# Shaping an antibody against a bacterial four-helix bundle

The target is a bacterial four-helix bundle protein: MRILNDTITTKERWAKMPLVEQMANIGSEISRASHWRIKNNVEYSNNAVNRALELITFTIDSISVKLHLKKLTRVREAINDYFYGSNKFSSSDVLWQKYFDHFNYAARLMQTKI

The starting antibody Fv, numbered sequentially along each chain: VH: QVQLQESGPGLVKPSETLSLTCTVSGFFGDYDYYHWVRQAPGKGLEWLGVIDEDGAASYNTPFTSRLTISVDTSKNQFSLKLSSVTAADTAVYYCARSEGEAIEHWGQGTLVTVSS VL: EIVLTQSPDFQSVTPKEKVTITCRASQSVESNLHWYQQKPDQSPKLLIKHASTLQSGIPSRFSGSGSGTDFTLTINSLEAEDAATYYCQQTFTDIETFGQGTKLEIK

Predicted structure:
Amino acid sequence: MRILNDTITTKERWAKMPLVEQMANIGSEISRASHWRIKNNVEYSNNAVNRALELITFTIDSISVKLHLKKLTRVREAINDYFYGSNKFSSSDVLWQKYFDHFNYAARLMQTKI
Amino acid sequence: QVQLQESGPGLVKPSETLSLTCTVSGFFGDYDYYHWVRQAPGKGLEWLGVIDEDGAASYNTPFTSRLTISVDTSKNQFSLKLSSVTAADTAVYYCARSEGEAIEHWGQGTLVTVSS
Amino acid sequence: EIVLTQSPDFQSVTPKEKVTITCRASQSVESNLHWYQQKPDQSPKLLIKHASTLQSGIPSRFSGSGSGTDFTLTINSLEAEDAATYYCQQTFTDIETFGQGTKLEIK
Repeated sequence: MRILNDTITTKERWAKMPLVEQMANIGSEISRASHWRIKNNVEYSNNAVNRALELITFTIDSISVKLHLKKLTRVREAINDYFYGSNKFSSSDVLWQKYFDHFNYAARLMQTKI
Repeated sequence: QVQLQESGPGLVKPSETLSLTCTVSGFFGDYDYYHWVRQAPGKGLEWLGVIDEDGAASYNTPFTSRLTISVDTSKNQFSLKLSSVTAADTAVYYCARSEGEAIEHWGQGTLVTVSS
Repeated sequence: EIVLTQSPDFQSVTPKEKVTITCRASQSVESNLHWYQQKPDQSPKLLIKHASTLQSGIPSRFSGSGSGTDFTLTINSLEAEDAATYYCQQTFTDIETFGQGTKLEIK
């Protein structure tokens, strides 16, 4: 059974990515969650949310800069609040897309660099 | 289009407090950081510290006892106070903004001279 | 504190030649290393972020490579306007640091 070994290796590979690329991948999961929520597919939406929460937890565990850590823990809390809570932070699909667009642009520049 | 402009006195007497303000156009995003960097004449860049919009800050080690960075989001400003200055604090002072880590936006810099 | 040591401190180079500048970190900064250009009497300008990502608007003759402790800025086919001082910066830790700078002059 390689599930535990694959999880540890995935976390290590994740941490080696630039932060901007990590955040872009997290944002893709949030966009997917919103897509399935609009289609009333709760199972697929929750799967995407849970993946985003797992990935941002990997990011938080790998970050040593206190100011980044403060922001990332706030983002994780806001994701959980939006999809599973009462939306105390007044988030929206549009606001989440705007937040992650910053990282999506930076990640595309890195990937198109040839 | 983010723009940063330093303002404050260009001449400060020894032992007094150097005080600068940076005015930032287009405050936006929760992942923005605001830096002070200085450059003594003929020398390299020296990072002084960083602050976020909540007022959380980190300072370079030699400055922890003398440097305060503060933010006023209602005015789109952040500021620097450096106490007990000497001639060694004569430099061009830059305010700057990073989106995440790299510093994408720099002010023009303002020369501050510490002299009697 | 992470010390960044650049090499060389100064280099006089001929136009159209390739220039290589190195930055060595005293401990790993992973890919959290960035390069800036500063022309005389101007503010620094970001060239390369995260070791190898070219900043928007920067000519493609600039490139960066490396990870961990050893990083390189390369200028292919140097131009006269590239006369400047170049700095590396690490953002891996709470206290950010710059290298001491590399001054390039054009022959």

All structures here are computed, and every binding outcome is a prediction from a modeled interface rather than a measurement.

## The first and third loops of each chain

Round 1. Problem: How would you describe the impact of heavy-chain Y31T on binding?

Solution: Negligible, the prediction says. In CDR-H1, Tyr31 rests against target Leu19, His68, Lys71 and Phe103, while the smaller threonine meets Tyr99 and Phe103. Heavy-chain Tyr33 also loses its hydrogen bond to the target's Leu67 backbone. The contacts do not explain why these losses cost so little. The starting design remains the reference, our best design so far.

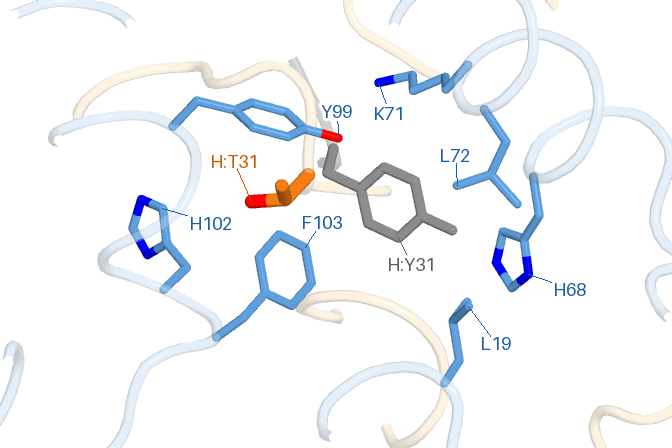
Heavy-chain Y31T, with the old side chain in gray, the new in orange, and target residues including Leu19, Tyr99 and Phe103 in blue. Here and below, any dashes link polar atoms that lie close in one sampled model; only those that persist from model to model count as bonds in the text.

Round 2. Problem: Could light-chain E30R weaken the interaction with the target?

Solution: Unlikely; it is predicted to strengthen it. Glu30 in CDR-L1 only grazes target Ala15, whereas arginine hydrogen-bonds to the backbone of target Ser62. Its long side chain probably helps by offering a donor that glutamate lacks. This variant becomes the reference.

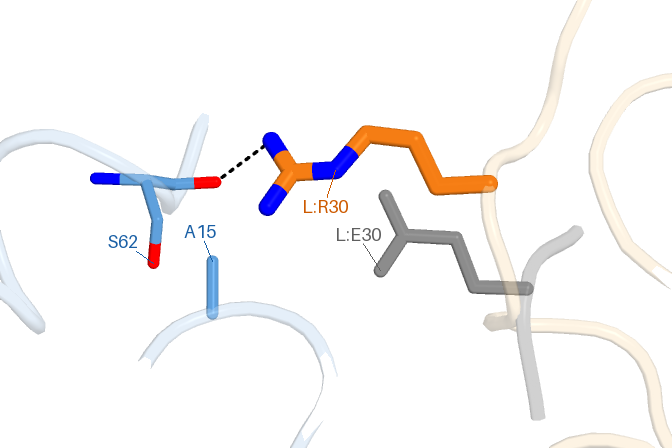
Light-chain E30R beside target Ala15 and Ser62.

Round 3. Problem: Assume light-chain D94Y is introduced. Is binding predicted to drop?

Solution: Yes, it is predicted to drop sharply. Asp94 in CDR-L3 holds target Lys66 through packing, a salt bridge and a hydrogen bond to its backbone. The tyrosine variant cannot be placed reliably, so the value of a small, polar side chain here is an inference. Asp94 stays.

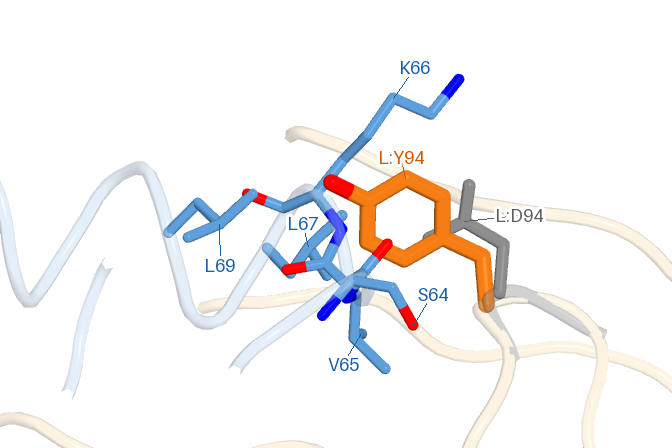
Light-chain D94Y, overlaid on the earlier design's pose, near target Val65, Lys66 and Leu67.

Round 4. Problem: What impact does heavy-chain E101H have on binding?

Solution: A strongly negative one is expected. Glu101 in CDR-H3 lies against target His68, which may suit an acidic neighbor better than another histidine. With no trustworthy model of the variant's complex, the cause remains uncertain. The reference keeps Glu101.

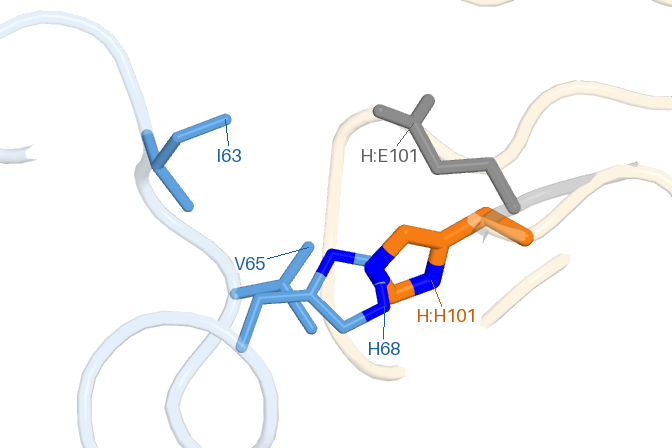
Heavy-chain E101H, overlaid on the earlier design's pose, near target Ile63, Val65 and His68.

## Around target Leu19 and Phe103

Round 5. Problem: Could heavy-chain Y31W weaken the interaction?

Solution: Unlikely; modeled binding improves. In the current reference, Tyr31 touches target Leu19, Lys71, Leu72 and Phe103. Tryptophan keeps these, adds target His68 and hydrogen-bonds to target Tyr99. Its broad ring seems well suited to this largely nonpolar patch, and Trp31 is carried forward.

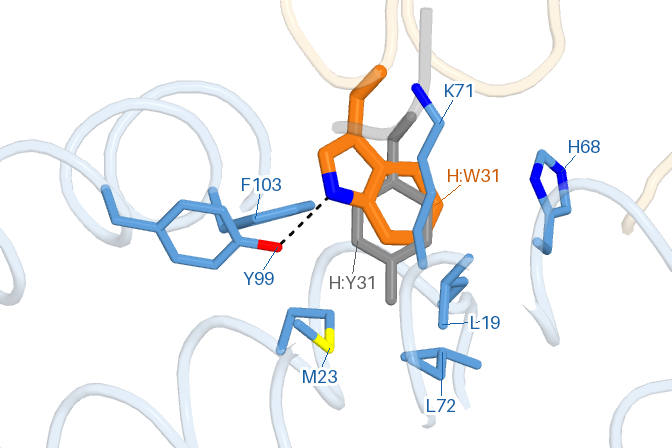
Heavy-chain Y31W among target Leu19, His68, Leu72, Tyr99 and Phe103.

Round 6. Problem: With heavy-chain W31F, is binding predicted to drop?

Solution: No, it is predicted to stay level. Phenylalanine gives up target His68 and the bond to Tyr99, but retains the other packing and reaches Met23. Heavy-chain Asp30 now touches and hydrogen-bonds to target Tyr99, and heavy-chain Asp52 leans on target Lys71, which may compensate. Tryptophan's own hydrogen bond therefore looks dispensable, though the reference keeps Trp31.

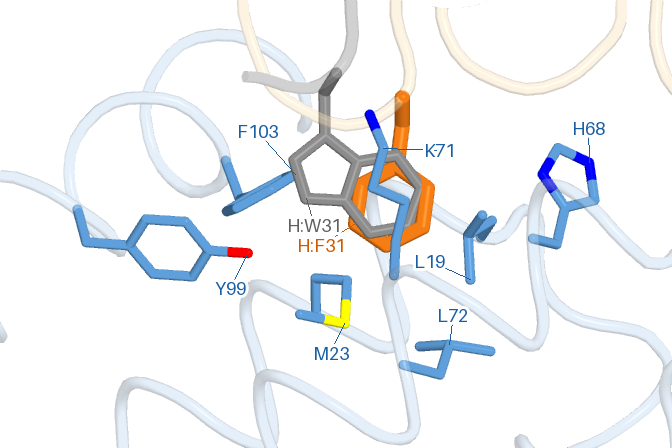
Heavy-chain W31F among target Leu19, Met23, Leu72, Tyr99 and Phe103.

## CDR-H3 and the light-chain loops

Round 7. Problem: How do heavy-chain G100S and light-chain R30V together affect binding?

Solution: Very little, by prediction. Heavy-chain position 100 trades a faint contact with target His68 for one with Val20. Light-chain Arg30, here bonded to the backbones of target Ala15 and Ser62, gives way to a valine resting on Lys16. Heavy-chain Asp30 gains a backbone hydrogen bond with target Lys71. Gains may offset losses, but the substitutions cannot be judged separately, and neither is kept.

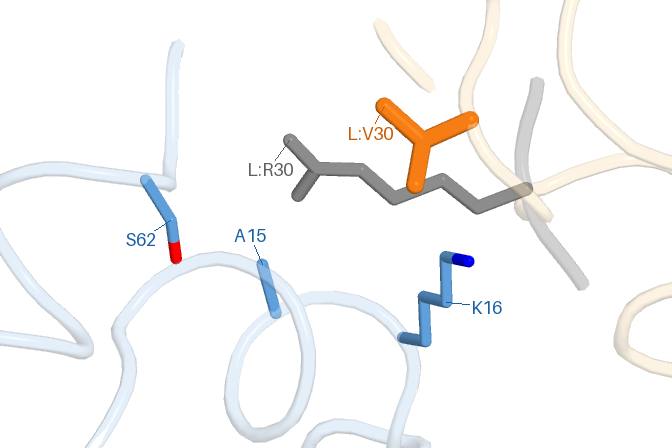
Light-chain R30V near target Ala15, Lys16 and Ser62.

Round 8. Problem: Might heavy-chain E99F weaken the interaction?

Solution: Probably not; stronger binding is predicted. Glu99 in CDR-H3 hardly reaches target His102, while phenylalanine settles against Val20, His102 and Phe103. A nonpolar ring plausibly matches these aliphatic and aromatic neighbors better than a carboxylate does. Phe99 joins the reference.

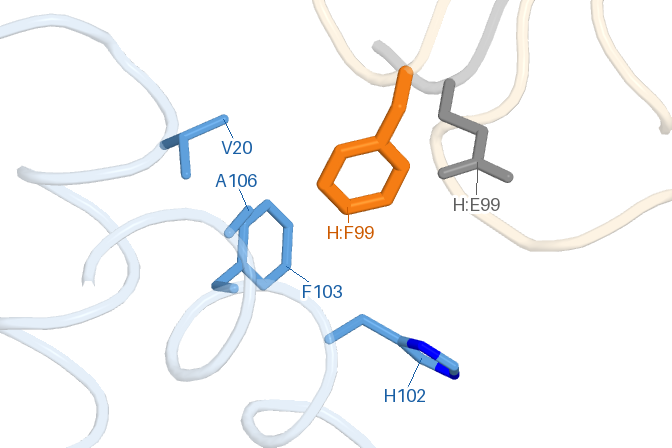
Heavy-chain E99F with target Val20, His102, Phe103 and Ala106.

Round 9. Problem: Suppose light-chain S52Y is made. Is binding expected to fall?

Solution: No, it is expected to hold steady. Ser52 in CDR-L2 just brushes target Ile114, and tyrosine finds no lasting partner. An aromatic ring apparently adds little without a surface to cover, so Ser52 remains.

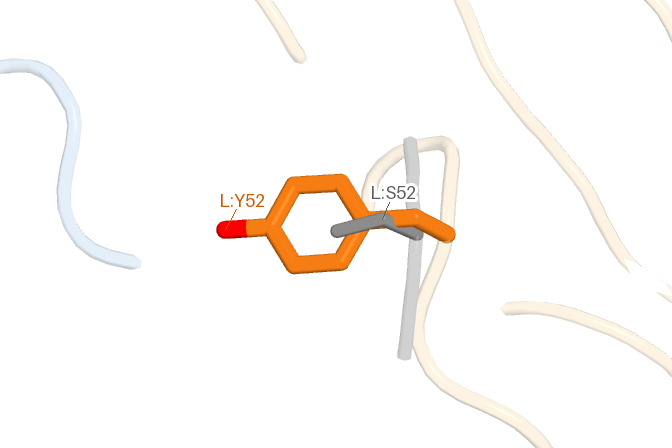
Light-chain S52Y, with no target residue close enough to draw.

## CDR-H1 and CDR-L2

Round 10. Problem: How would you describe the effect of heavy-chain G29H?

Solution: Positive, according to the prediction. Gly29 in CDR-H1 has no stable contact, but histidine lies against target Tyr99, His102 and Phe103 and hydrogen-bonds to the Tyr99 backbone. A ring that can both pack and bond seems to suit this aromatic cluster.

Nearby heavy-chain contacts also shift. Asp30 and Glu53 lose salt bridges to target Lys71 while Asp54 gains one, and Asp30 forms a backbone hydrogen bond with that lysine and a hydrogen bond to target Tyr99. His29 is kept.

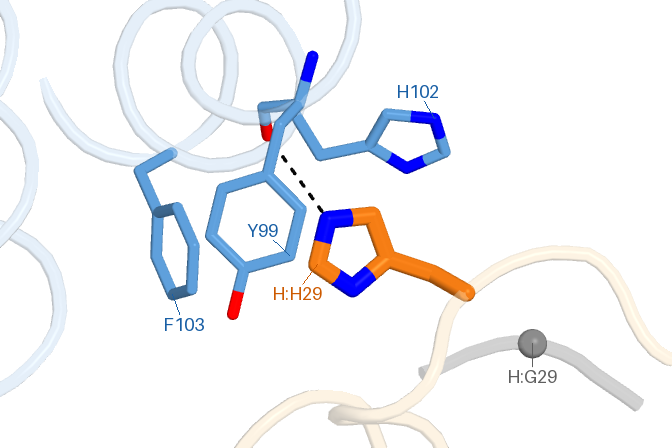
Heavy-chain G29H beside target Tyr99, His102 and Phe103.

Round 11. Problem: Could light-chain S56E loosen the interaction?

Solution: Unlikely; computed binding stays similar. Neither side chain at this CDR-L2 position engages the target consistently, so the added charge presumably stays in solvent. The reference is unchanged.

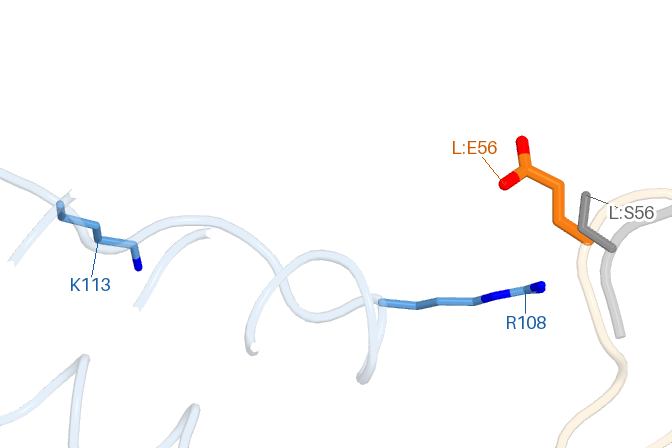
Light-chain S56E with target Arg108 and Lys113.

Round 12. Problem: Assume heavy-chain W31H is introduced. Does predicted binding drop?

Solution: Yes, it is predicted to drop. Histidine still hydrogen-bonds to target Tyr99 and touches Lys71, Tyr99 and Phe103, but lets go of Leu19, His68 and Leu72. Heavy-chain Asp30 loses its bond to target Tyr99, and heavy-chain Tyr33 loses its bond to target His68 and its packing on Lys71.

New contacts from heavy-chain Phe27, Glu53 and Gly100 to target His102, Lys71 and His68, respectively, do not make up the difference. Since threonine sheds packing without penalty against tyrosine, the disturbed neighbors may matter alongside the smaller, more polar ring. Trp31 stays.

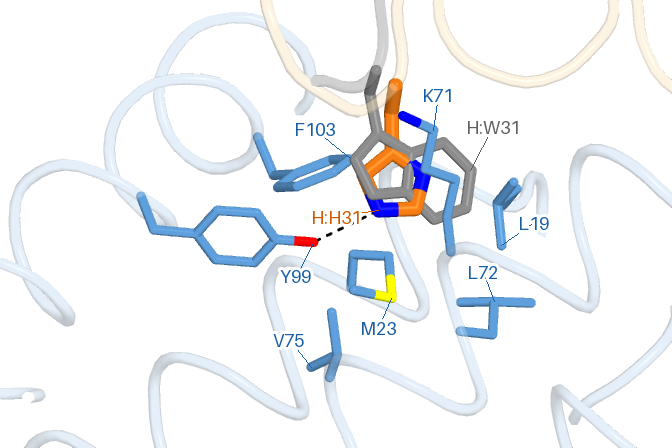
Heavy-chain W31H among target Leu19, Lys71, Leu72, Tyr99 and Phe103.

Round 13. Problem: What does light-chain L54A do to binding?

Solution: Next to nothing is predicted. Leu54 in CDR-L2 makes no persistent target contact, nor does alanine, so trimming it seems to take nothing from the interface. Leu54 is retained.

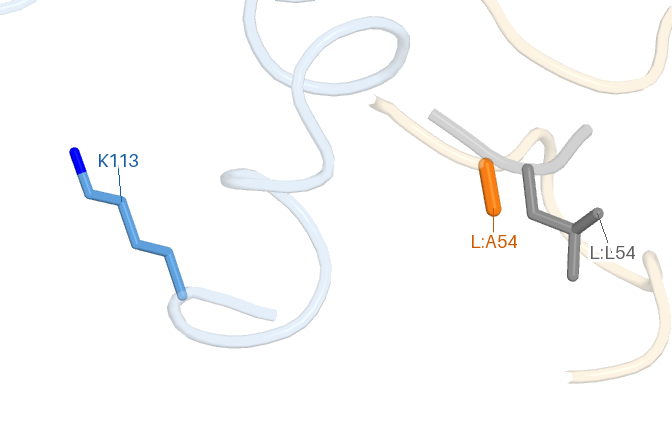
Light-chain L54A with target Lys113.

Round 14. Problem: Could heavy-chain G100A plus light-chain T53W weaken the interaction?

Solution: Unlikely; the pair is predicted to strengthen it. In CDR-L2, Thr53 touches target Met110, whereas tryptophan spreads across Pro18, Val20, Glu21 and Ala107. Heavy-chain Ala100 skims target His68, as glycine does, and also Val20. Burying the large ring is a plausible source of the gain, but neither substitution is tested alone. Both enter the reference.

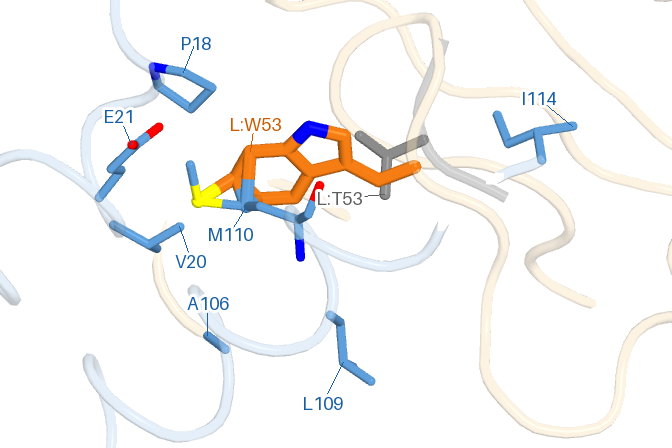
Light-chain T53W near target Pro18, Val20, Glu21 and Met110.

## Around target Lys71 and Lys66

Round 15. Problem: Given heavy-chain D30Q, is binding predicted to fall?

Solution: Yes, a fall is predicted. Glutamine preserves this CDR-H1 position's backbone hydrogen bond with target Lys71 and its packing on target Tyr99, but loses aspartate's hydrogen bond to that tyrosine. Heavy-chain His29 slips off target Phe103, although heavy-chain Trp31 gains packing on target Tyr99. The shorter, charged aspartate probably fits this network better, and it stays.

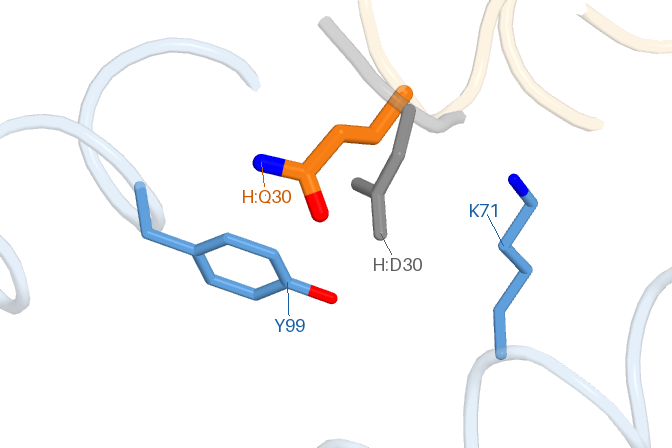
Heavy-chain D30Q with target Lys71 and Tyr99.

Round 16. Problem: How would you describe the impact of light-chain D94M?

Solution: Severely negative, the prediction says. Methionine touches target Val65 and Lys66, as Asp94 does here, and adds Leu67, but loses the hydrogen bond to the Lys66 backbone. Heavy-chain Asp30 also loses its bond to target Tyr99, and light-chain Trp53 leaves target Val20. Together with D94Y, this suggests that bulk cannot replace a compact acid here. Asp94 is kept.

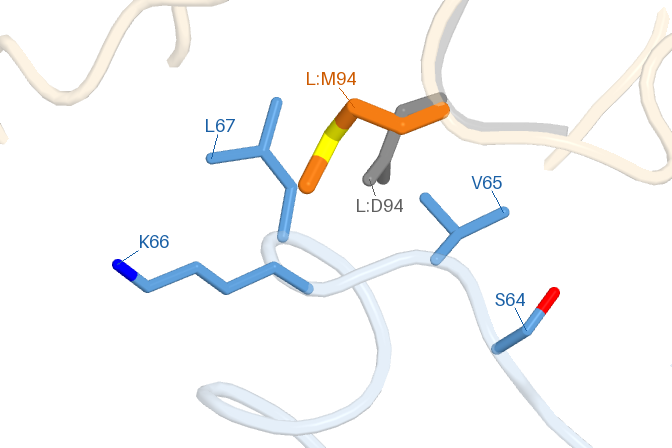
Light-chain D94M near target Ser64, Val65, Lys66 and Leu67.

## The whole interface

The best design is the reference from round 14, predicted to bind far better than the start. It carries heavy-chain G29H, Y31W, E99F and G100A with light-chain E30R and T53W.

Its sequence: VH: QVQLQESGPGLVKPSETLSLTCTVSGFFHDWDYYHWVRQAPGKGLEWLGVIDEDGAASYNTPFTSRLTISVDTSKNQFSLKLSSVTAADTAVYYCARSFAEAIEHWGQGTLVTVSS VL: EIVLTQSPDFQSVTPKEKVTITCRASQSVRSNLHWYQQKPDQSPKLLIKHASWLQSGIPSRFSGSGSGTDFTLTINSLEAEDAATYYCQQTFTDIETFGQGTKLEIK

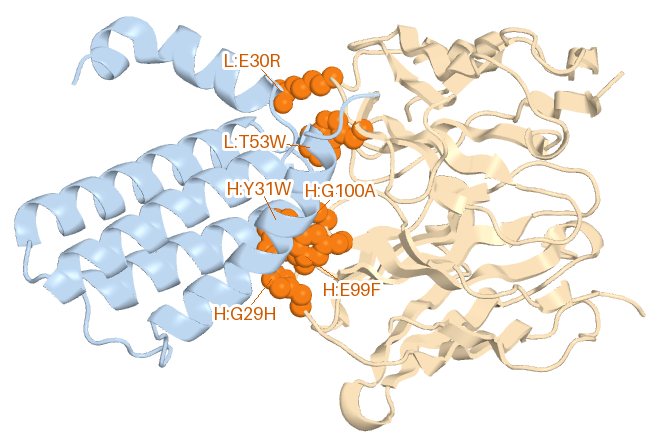
The final complex, with the target in pale blue, the binder in pale orange and side chains that differ from the start as orange spheres.

The predictions favor rings around target Phe103: histidine at heavy-chain 29, tryptophan or phenylalanine at 31, and phenylalanine at 99. Light-chain Trp53 covers the patch around target Pro18 and Val20, though it is supported only together with heavy-chain Ala100.

They also favor specific polar partners: light-chain Arg30 for the target's Ser62 backbone, light-chain Asp94 for Lys66, heavy-chain Asp30 for Tyr99 and heavy-chain Glu101 near His68. Heavy-chain Tyr33 holds target Leu67 and His68, while heavy-chain Asp52 and Asp54 pair with the target's basic Lys70, Lys71 and Arg74, although these binder positions are never varied.

The predictions disfavor bulky neutral replacements for light-chain Asp94, histidine at heavy-chain 31 or 101, and glutamine at heavy-chain 30. They show no reward for the substitutions at light-chain 52, 54 and 56, where the side chains scarcely meet the target.